Binding an exposed strand on an isoleucine patch enzyme

An exposed beta strand poses a mixed chemical problem: its backbone needs hydrogen-bond partners, while the nonpolar side chains around it lie among charged ones. The site considered here is such a surface, on an acetyltransferase-like isoleucine patch superfamily enzyme from Alphaproteobacteria, possibly a single domain of it. All structures and effects on binding are a prediction model's estimates, and none is measured.

Target: MKGVKVRDRVICDGLSPSIGTAGLLELGSRTSFRGKRRRTRLGAADGATLRIGDRCFINSGTVIEASSRIEIGSRTKIGDEVLILDSNYHEVSEGAGVKSAPIAIGRNVWIGNRAIILPGVSVGDHSVIAAGSVVTRDVPARAVVAGNPARVVRDVACSDTYVRP

Starting 75-residue minibinder: MKKRYVIFYLSDQETGMEIANNEEELSKALEKLFNSDPPNLELIVYEIADDDEIAKAKKSFPEQKKAYEERRRRR

Here is the predicted structure of the unmutated complex.
Amino acid sequence: MKGVKVRDRVICDGLSPSIGTAGLLELGSRTSFRGKRRRTRLGAADGATLRIGDRCFINSGTVIEASSRIEIGSRTKIGDEVLILDSNYHEVSEGAGVKSAPIAIGRNVWIGNRAIILPGVSVGDHSVIAAGSVVTRDVPARAVVAGNPARVVRDVACSDTYVRP
Amino acid sequence: MKKRYVIFYLSDQETGMEIANNEEELSKALEKLFNSDPPNLELIVYEIADDDEIAKAKKSFPEQKKAYEERRRRR
């Protein structure tokens, strides 16, 4: 499966995303992109999938590149210049190979500006990733994480149906 | 029956519609539209269930274009 798919409607404010689709890129209904000064970048390598759910927002300069699989749940908001890469691109130790592992980001997540999400991370629904955080391990649902490496700093109190304005 | 698509593209630079007769054509059209970077692009994709739905989509395009232009005028 490969190519670009749009469920219904995609909205761009300013510059549109730059697309590289040797694999599959799916964009949910009413998902929007802002491109002030720097375009967002969306990519899926051969055999890979990048799926972005409905009603997401992705801000300027953010890069999301799938080498295996990246999924982003509905109504998730992603700030400026966030980096979401499911591969290290280079082997670290001789003969170890290139590390890739899927990233799964839940629904109604807020990812602050310049956060970095590392390969293999799952981020639970309704969670907040503070600006500038480097997320190296899974984030529980309804958690606020911060720092490098990111750690849980508090809980998010909200209903299952809560949508961040 | 193979799926067909109607694509409305609305931007500050160009507005129009395009028909894709299969998923490969849809993907190529969408990639081209995104990467040409027309300002303030809005895309609307309709999956067409039968051949006469294209005529219905064409009839709706002027309303979509007018609505887009009104939104841009307010900004």

The binder's third strand and the loop before it pair with the target backbone from D8 to G14. Its first helix lies across target V4, V6, V10 and I19, and its second passes target R9 and D13. Each trial modifies the current lead, initially this starting design, and substitutions always refer to the binder.

Trial 1. E31D shortens a first-helix glutamate that rests on target I19 and hydrogen-bonds to target T21. The calculation strongly disfavors it. Aspartate keeps the T21 bond but leaves I19, and binder F34 loses its contacts with target V10, S16 and L27. A short side chain with a poor helix preference may unsettle the next turn, where F34 sits.

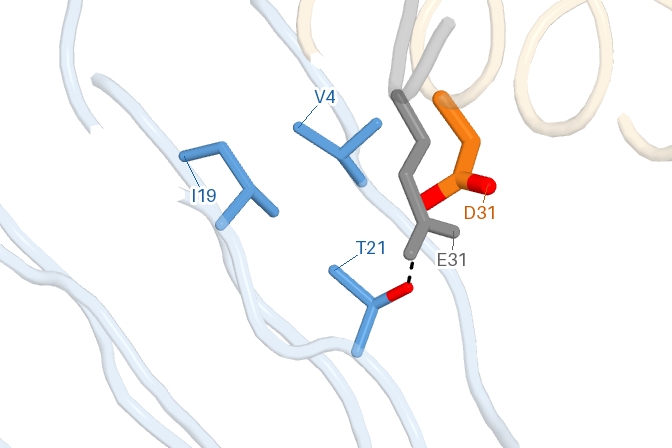
E31D beside target V4, I19 and T21, with the old side chain in gray, the new one in orange and target residues in blue. Throughout, dashed lines are the polar contacts of just the one model drawn; the discussion ignores those that don't recur across predictions.

Trial 2. L41H replaces a loop leucine that lies against target C12 and shares a backbone hydrogen bond with it. The result is a poorer predicted binder. Histidine only grazes target residues C12 to L15, the backbone bond disappears, and binder S27 and D37 also lose contacts. The polar ring probably fits badly where the chains begin to pair.

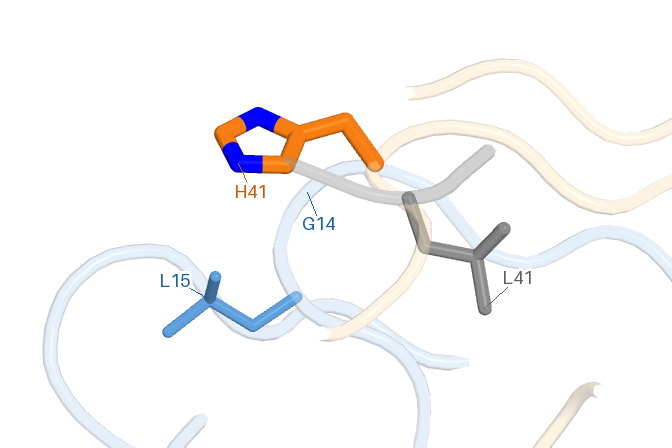
L41H near target G14 and L15, with the old binder superimposed on the new pose.

Trial 3. E31Q removes the charge from the glutamate touching target I19 and T21 while preserving its length. Predicted binding is essentially unchanged, and the lead keeps glutamate. Glutamine rests on target V4 instead. Neither the charge nor those two contacts seems essential, so aspartate's trouble more likely lies in its shape or its effect on the helix.

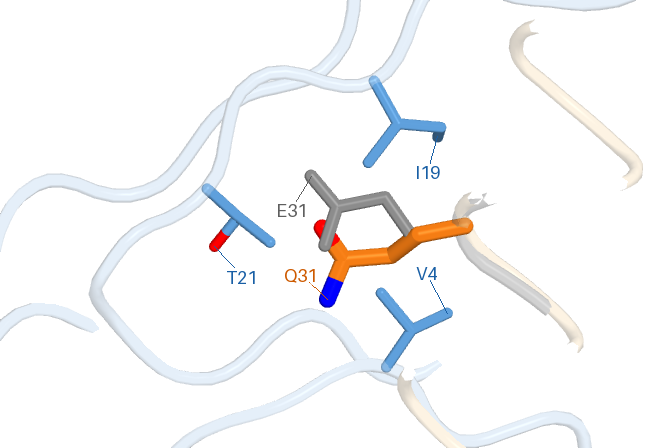
E31Q with target V4, I19 and T21.

Trial 4. R75K alters the binder's last residue, which forms a salt bridge with target D13. The calculation has no real preference, and arginine stays. Lysine finds no lasting partner, while binder F34 gains contact with target V6. A salt bridge at a mobile chain end presumably contributes little.

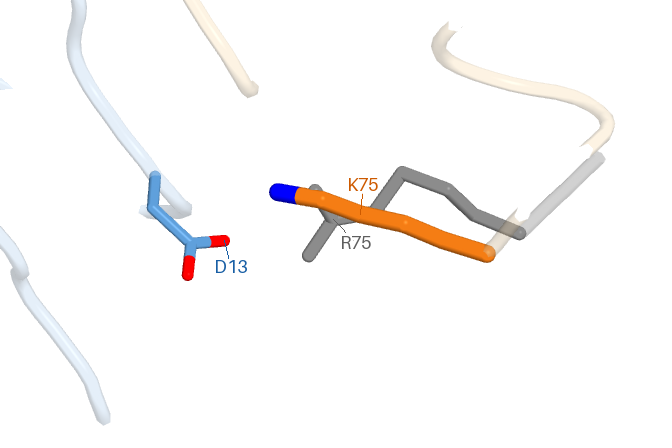
R75K and target D13.

Trial 5. L43V changes a third-strand residue whose backbone hydrogen-bonds to target V10. It is expected to enhance affinity, and this design becomes the current lead. The backbone bond persists, binder F34 adds target V6 and C12 to its contacts, and binder Q64 hydrogen-bonds to target R9, although binder E31 slips off I19. Valine is smaller and well suited to strands, so it may steady the pairing and let the helix settle closer.

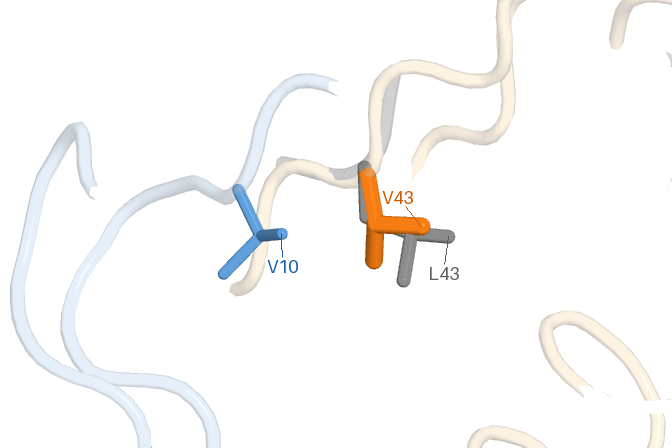
L43V opposite target V10.

Trial 6. S27G and F34M are made together in the first helix. S27 touches target G3 and hydrogen-bonds to the backbone of V4. F34 nestles among target V6, V10, C12, P17, I19 and L27, with backbone bonds to S16 and R39. The predicted effect is negative. Glycine merely brushes V4, and methionine keeps the backbone bonds but no longer reaches V6, C12 or P17. Lost serine contacts, a looser helix or thinner nonpolar packing could each be responsible.

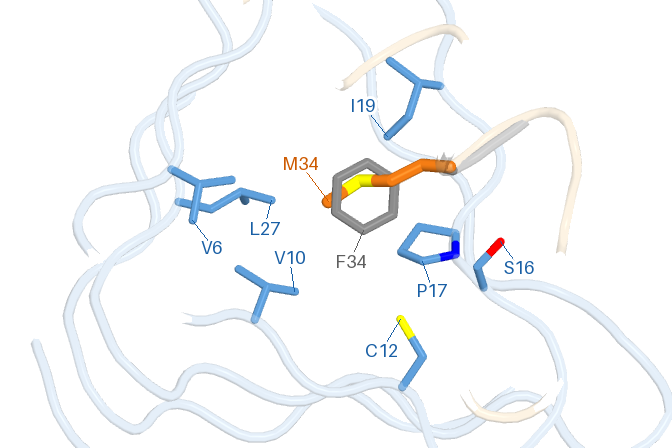
F34M among target V6, V10, C12, S16, P17, I19 and L27.

Trial 7. F34V, on its own, puts a small branched side chain in place of the ring that spans this nonpolar patch. It is expected to reduce affinity. Valine retains the backbone bonds but packs only against target P17 and I19. The contact of binder L30 with target K5 and the salt bridge from binder D37 to target R39 also go. Nonpolar character alone appears insufficient without the bulk to fill the patch.

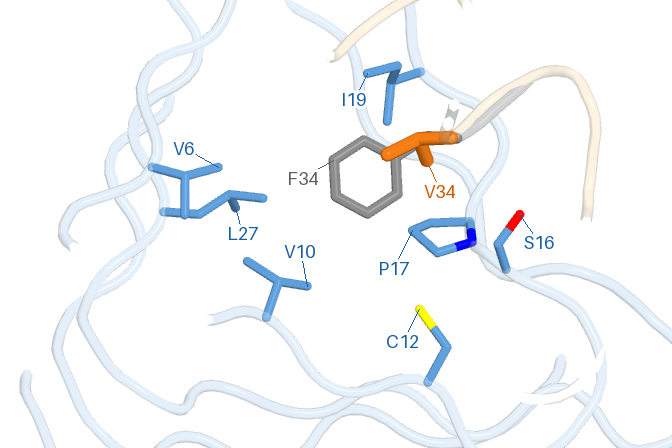
F34V with target V6, V10, C12, S16, P17, I19 and L27.

Trial 8. D37Y replaces a loop aspartate that touches target L15, hydrogen-bonds to S16 and pairs with the charge of R39. The predicted effect is neutral, so the lead keeps aspartate. Tyrosine lies against target S18 and R39, and binder F34 loses contact with C12. The ring's packing may offset the lost polar interactions.

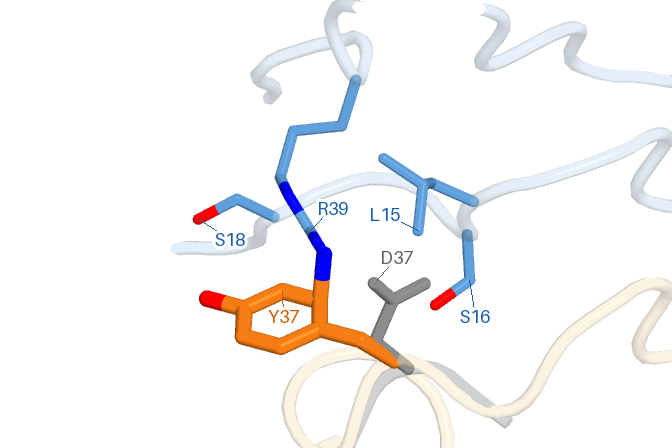
D37Y near target L15, S16, S18 and R39.

Trial 9. E42K reverses the charge of a third-strand residue resting on target I11. This variant is disfavored by the calculation. Lysine still touches I11 but brings a positive charge close to target R9. Binder Q64 and R71 both lose touch with R9, and binder F34 with C12. Repulsion from that arginine is the likely cause.

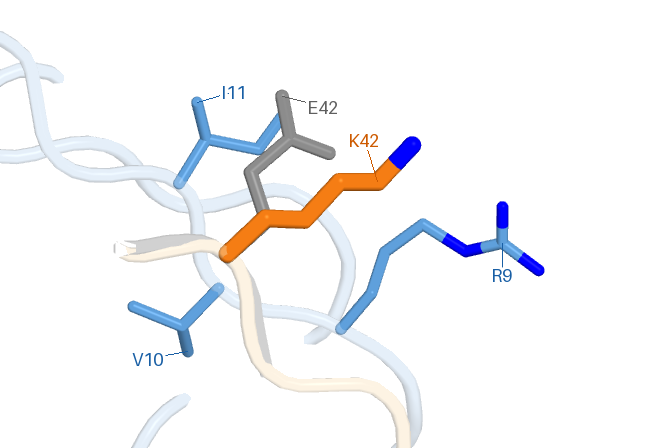
E42K alongside target R9, V10 and I11.

Trial 10. R72V changes a second-helix residue with no persistent target contact. Predicted affinity hardly moves, and the substitution is not kept. Valine also stays clear of the target, which plausibly explains the indifference, although binder E31 regains target I19 and binder R75 bonds to the backbone of C12.

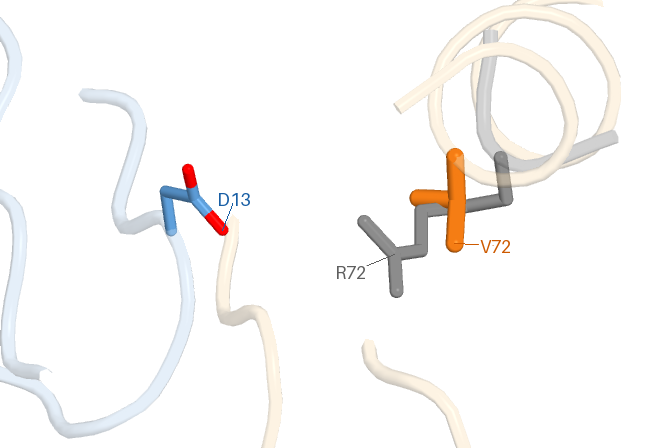
R72V with target D13.

Trial 11. S27D and F34A alter the serine that contacts target G3 and V4 and the phenylalanine in the nonpolar patch. The pair makes a much poorer predicted binder. The model cannot place it reliably, so new contacts cannot be read. Removing the ring would fit the F34V result, but a charge beside the target backbone may also contribute.

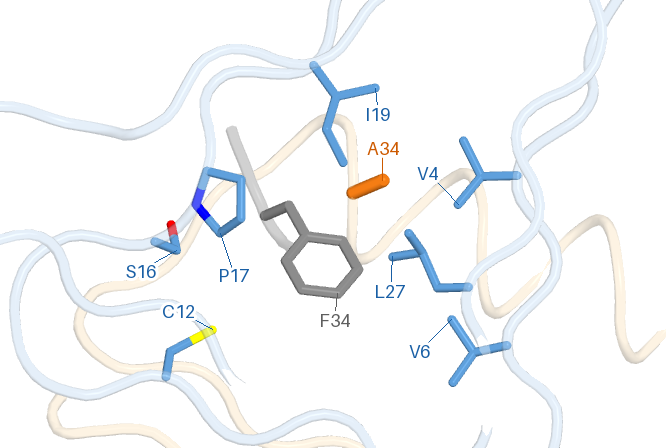
F34A with target V4, V6, C12, S16, P17, I19 and L27.

Trial 12. F34Y adds a hydroxyl to the ring in the patch, and N35D charges a neighbor that rests on target I19 and hydrogen-bonds to its backbone. The predicted effect is strongly negative. Again no dependable binding arrangement emerges. Burying a hydroxyl could be costly, as could losing asparagine's hydrogen-bond donor, and this trial cannot separate them.

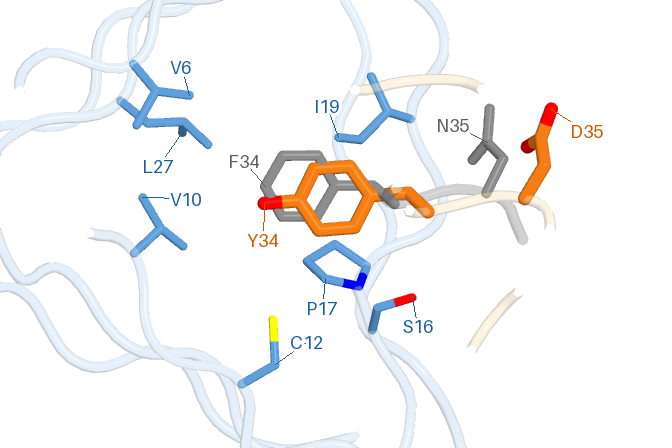
F34Y and N35D with target V6, V10, C12, S16, P17, I19 and L27.

Trial 13. E23Q neutralizes the first-helix glutamate that forms a salt bridge with target K5, and F34V again shrinks the residue in the patch. Together they are expected to reduce affinity sharply. Glutamine touches K5 without the charge pairing, and valine again packs only on target P17 and I19. Because F34V alone costs less, the salt bridge probably matters, at least when the patch is underfilled.

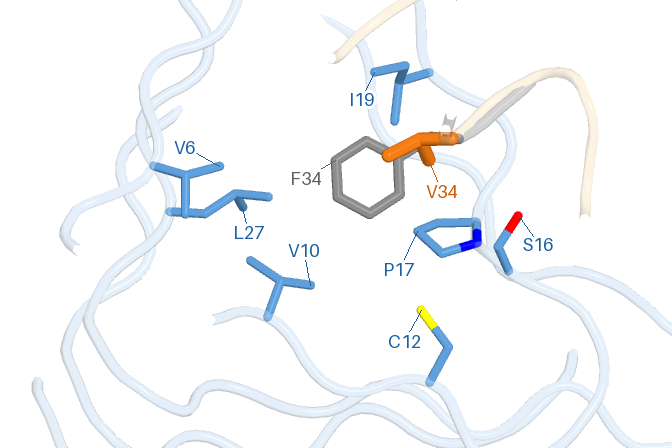
F34V amid target V6, V10, C12, S16, P17, I19 and L27.

Trial 14. E31Q is combined with P38Q. In the current lead, E31 only skims target V4, I19 and T21, and the loop proline barely reaches target G14. The combination is favored by the calculation, and both substitutions pass into the lead. Q31 packs on V4 and I19, while Q38 remains marginal. Binder S36 gains a backbone bond to target R39, and binder D37 lets go of target L15 and S16. Closer helix packing or a relaxed loop could explain the gain, but neither substitution is tested alone in this background.

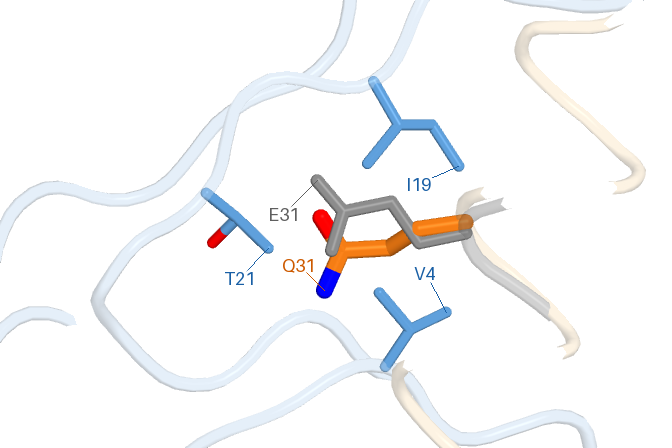
E31Q next to target V4, I19 and T21.

Trial 15. P39L replaces the adjacent loop proline, which is only in light contact with target G14. The variant is a comparable predicted binder, and proline is retained. Leucine packs against target G14 and L15, while binder F34 loses C12. The gain at the rim and the loss in the patch may cancel.

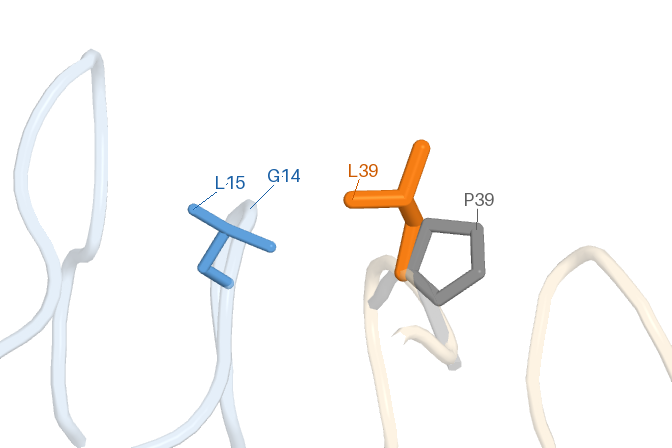
P39L beside target G14 and L15.

Trial 16. D37Y is revisited now that the aspartate's contact is its salt bridge with target R39. The calculation again rates the two about equally, and aspartate remains. Tyrosine rests on target L15 and R39 and hydrogen-bonds to the arginine, suggesting that either an acid or a polar ring can partner it.

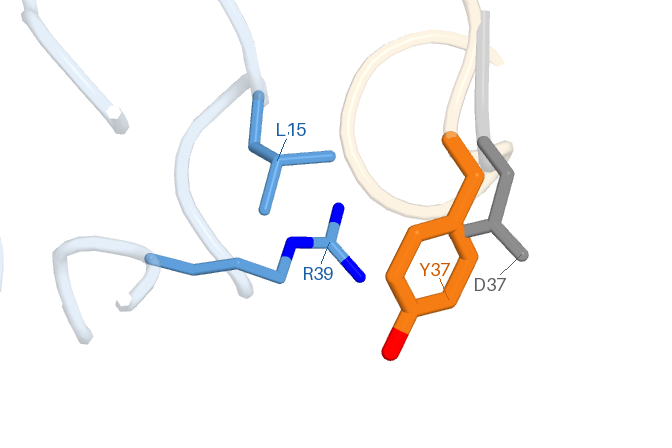
D37Y with target L15 and R39.

The best design overall is that of trial 14, carrying L43V, E31Q and P38Q. It is a far better predicted binder than the start, and its interface is modelled with confidence.

Final design: MKKRYVIFYLSDQETGMEIANNEEELSKALQKLFNSDQPNLEVIVYEIADDDEIAKAKKSFPEQKKAYEERRRRR

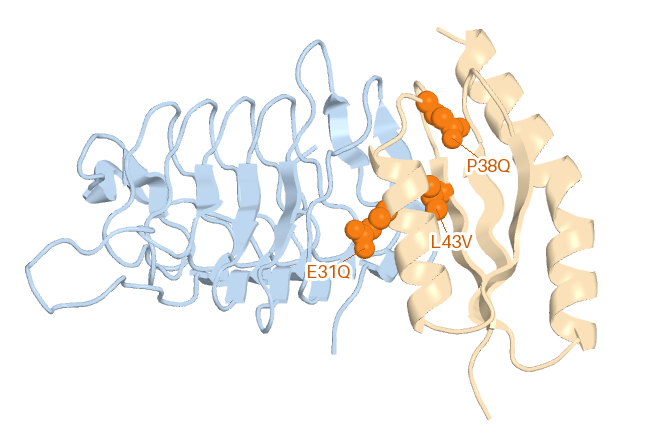
The whole final complex, with the target in pale blue, the binder in pale orange and the side chains that differ from the start as orange spheres.

The predictions favor a large nonpolar side chain at binder position 34, filling the patch formed by target V6, V10, C12, P17, I19 and L27. Every design lacking phenylalanine there fares worse, although only valine is tested alone. They also favor continuous backbone pairing through binder residues 40 to 45, with leucine over histidine at 41 and valine over leucine at 43.

Around this core, the predictions support glutamate at binder position 23 facing target K5, and glutamate rather than lysine at 42 near target R9. Position 31 suits glutamine or glutamate, with glutamine present in the best design alongside Q38, and aspartate there is best avoided. Binder S27 and N35 bond to the target backbone and are prudent to keep, though neither is varied alone. Binder positions 37, 39, 72 and 75 tolerate the substitutions tried, with no predicted gain.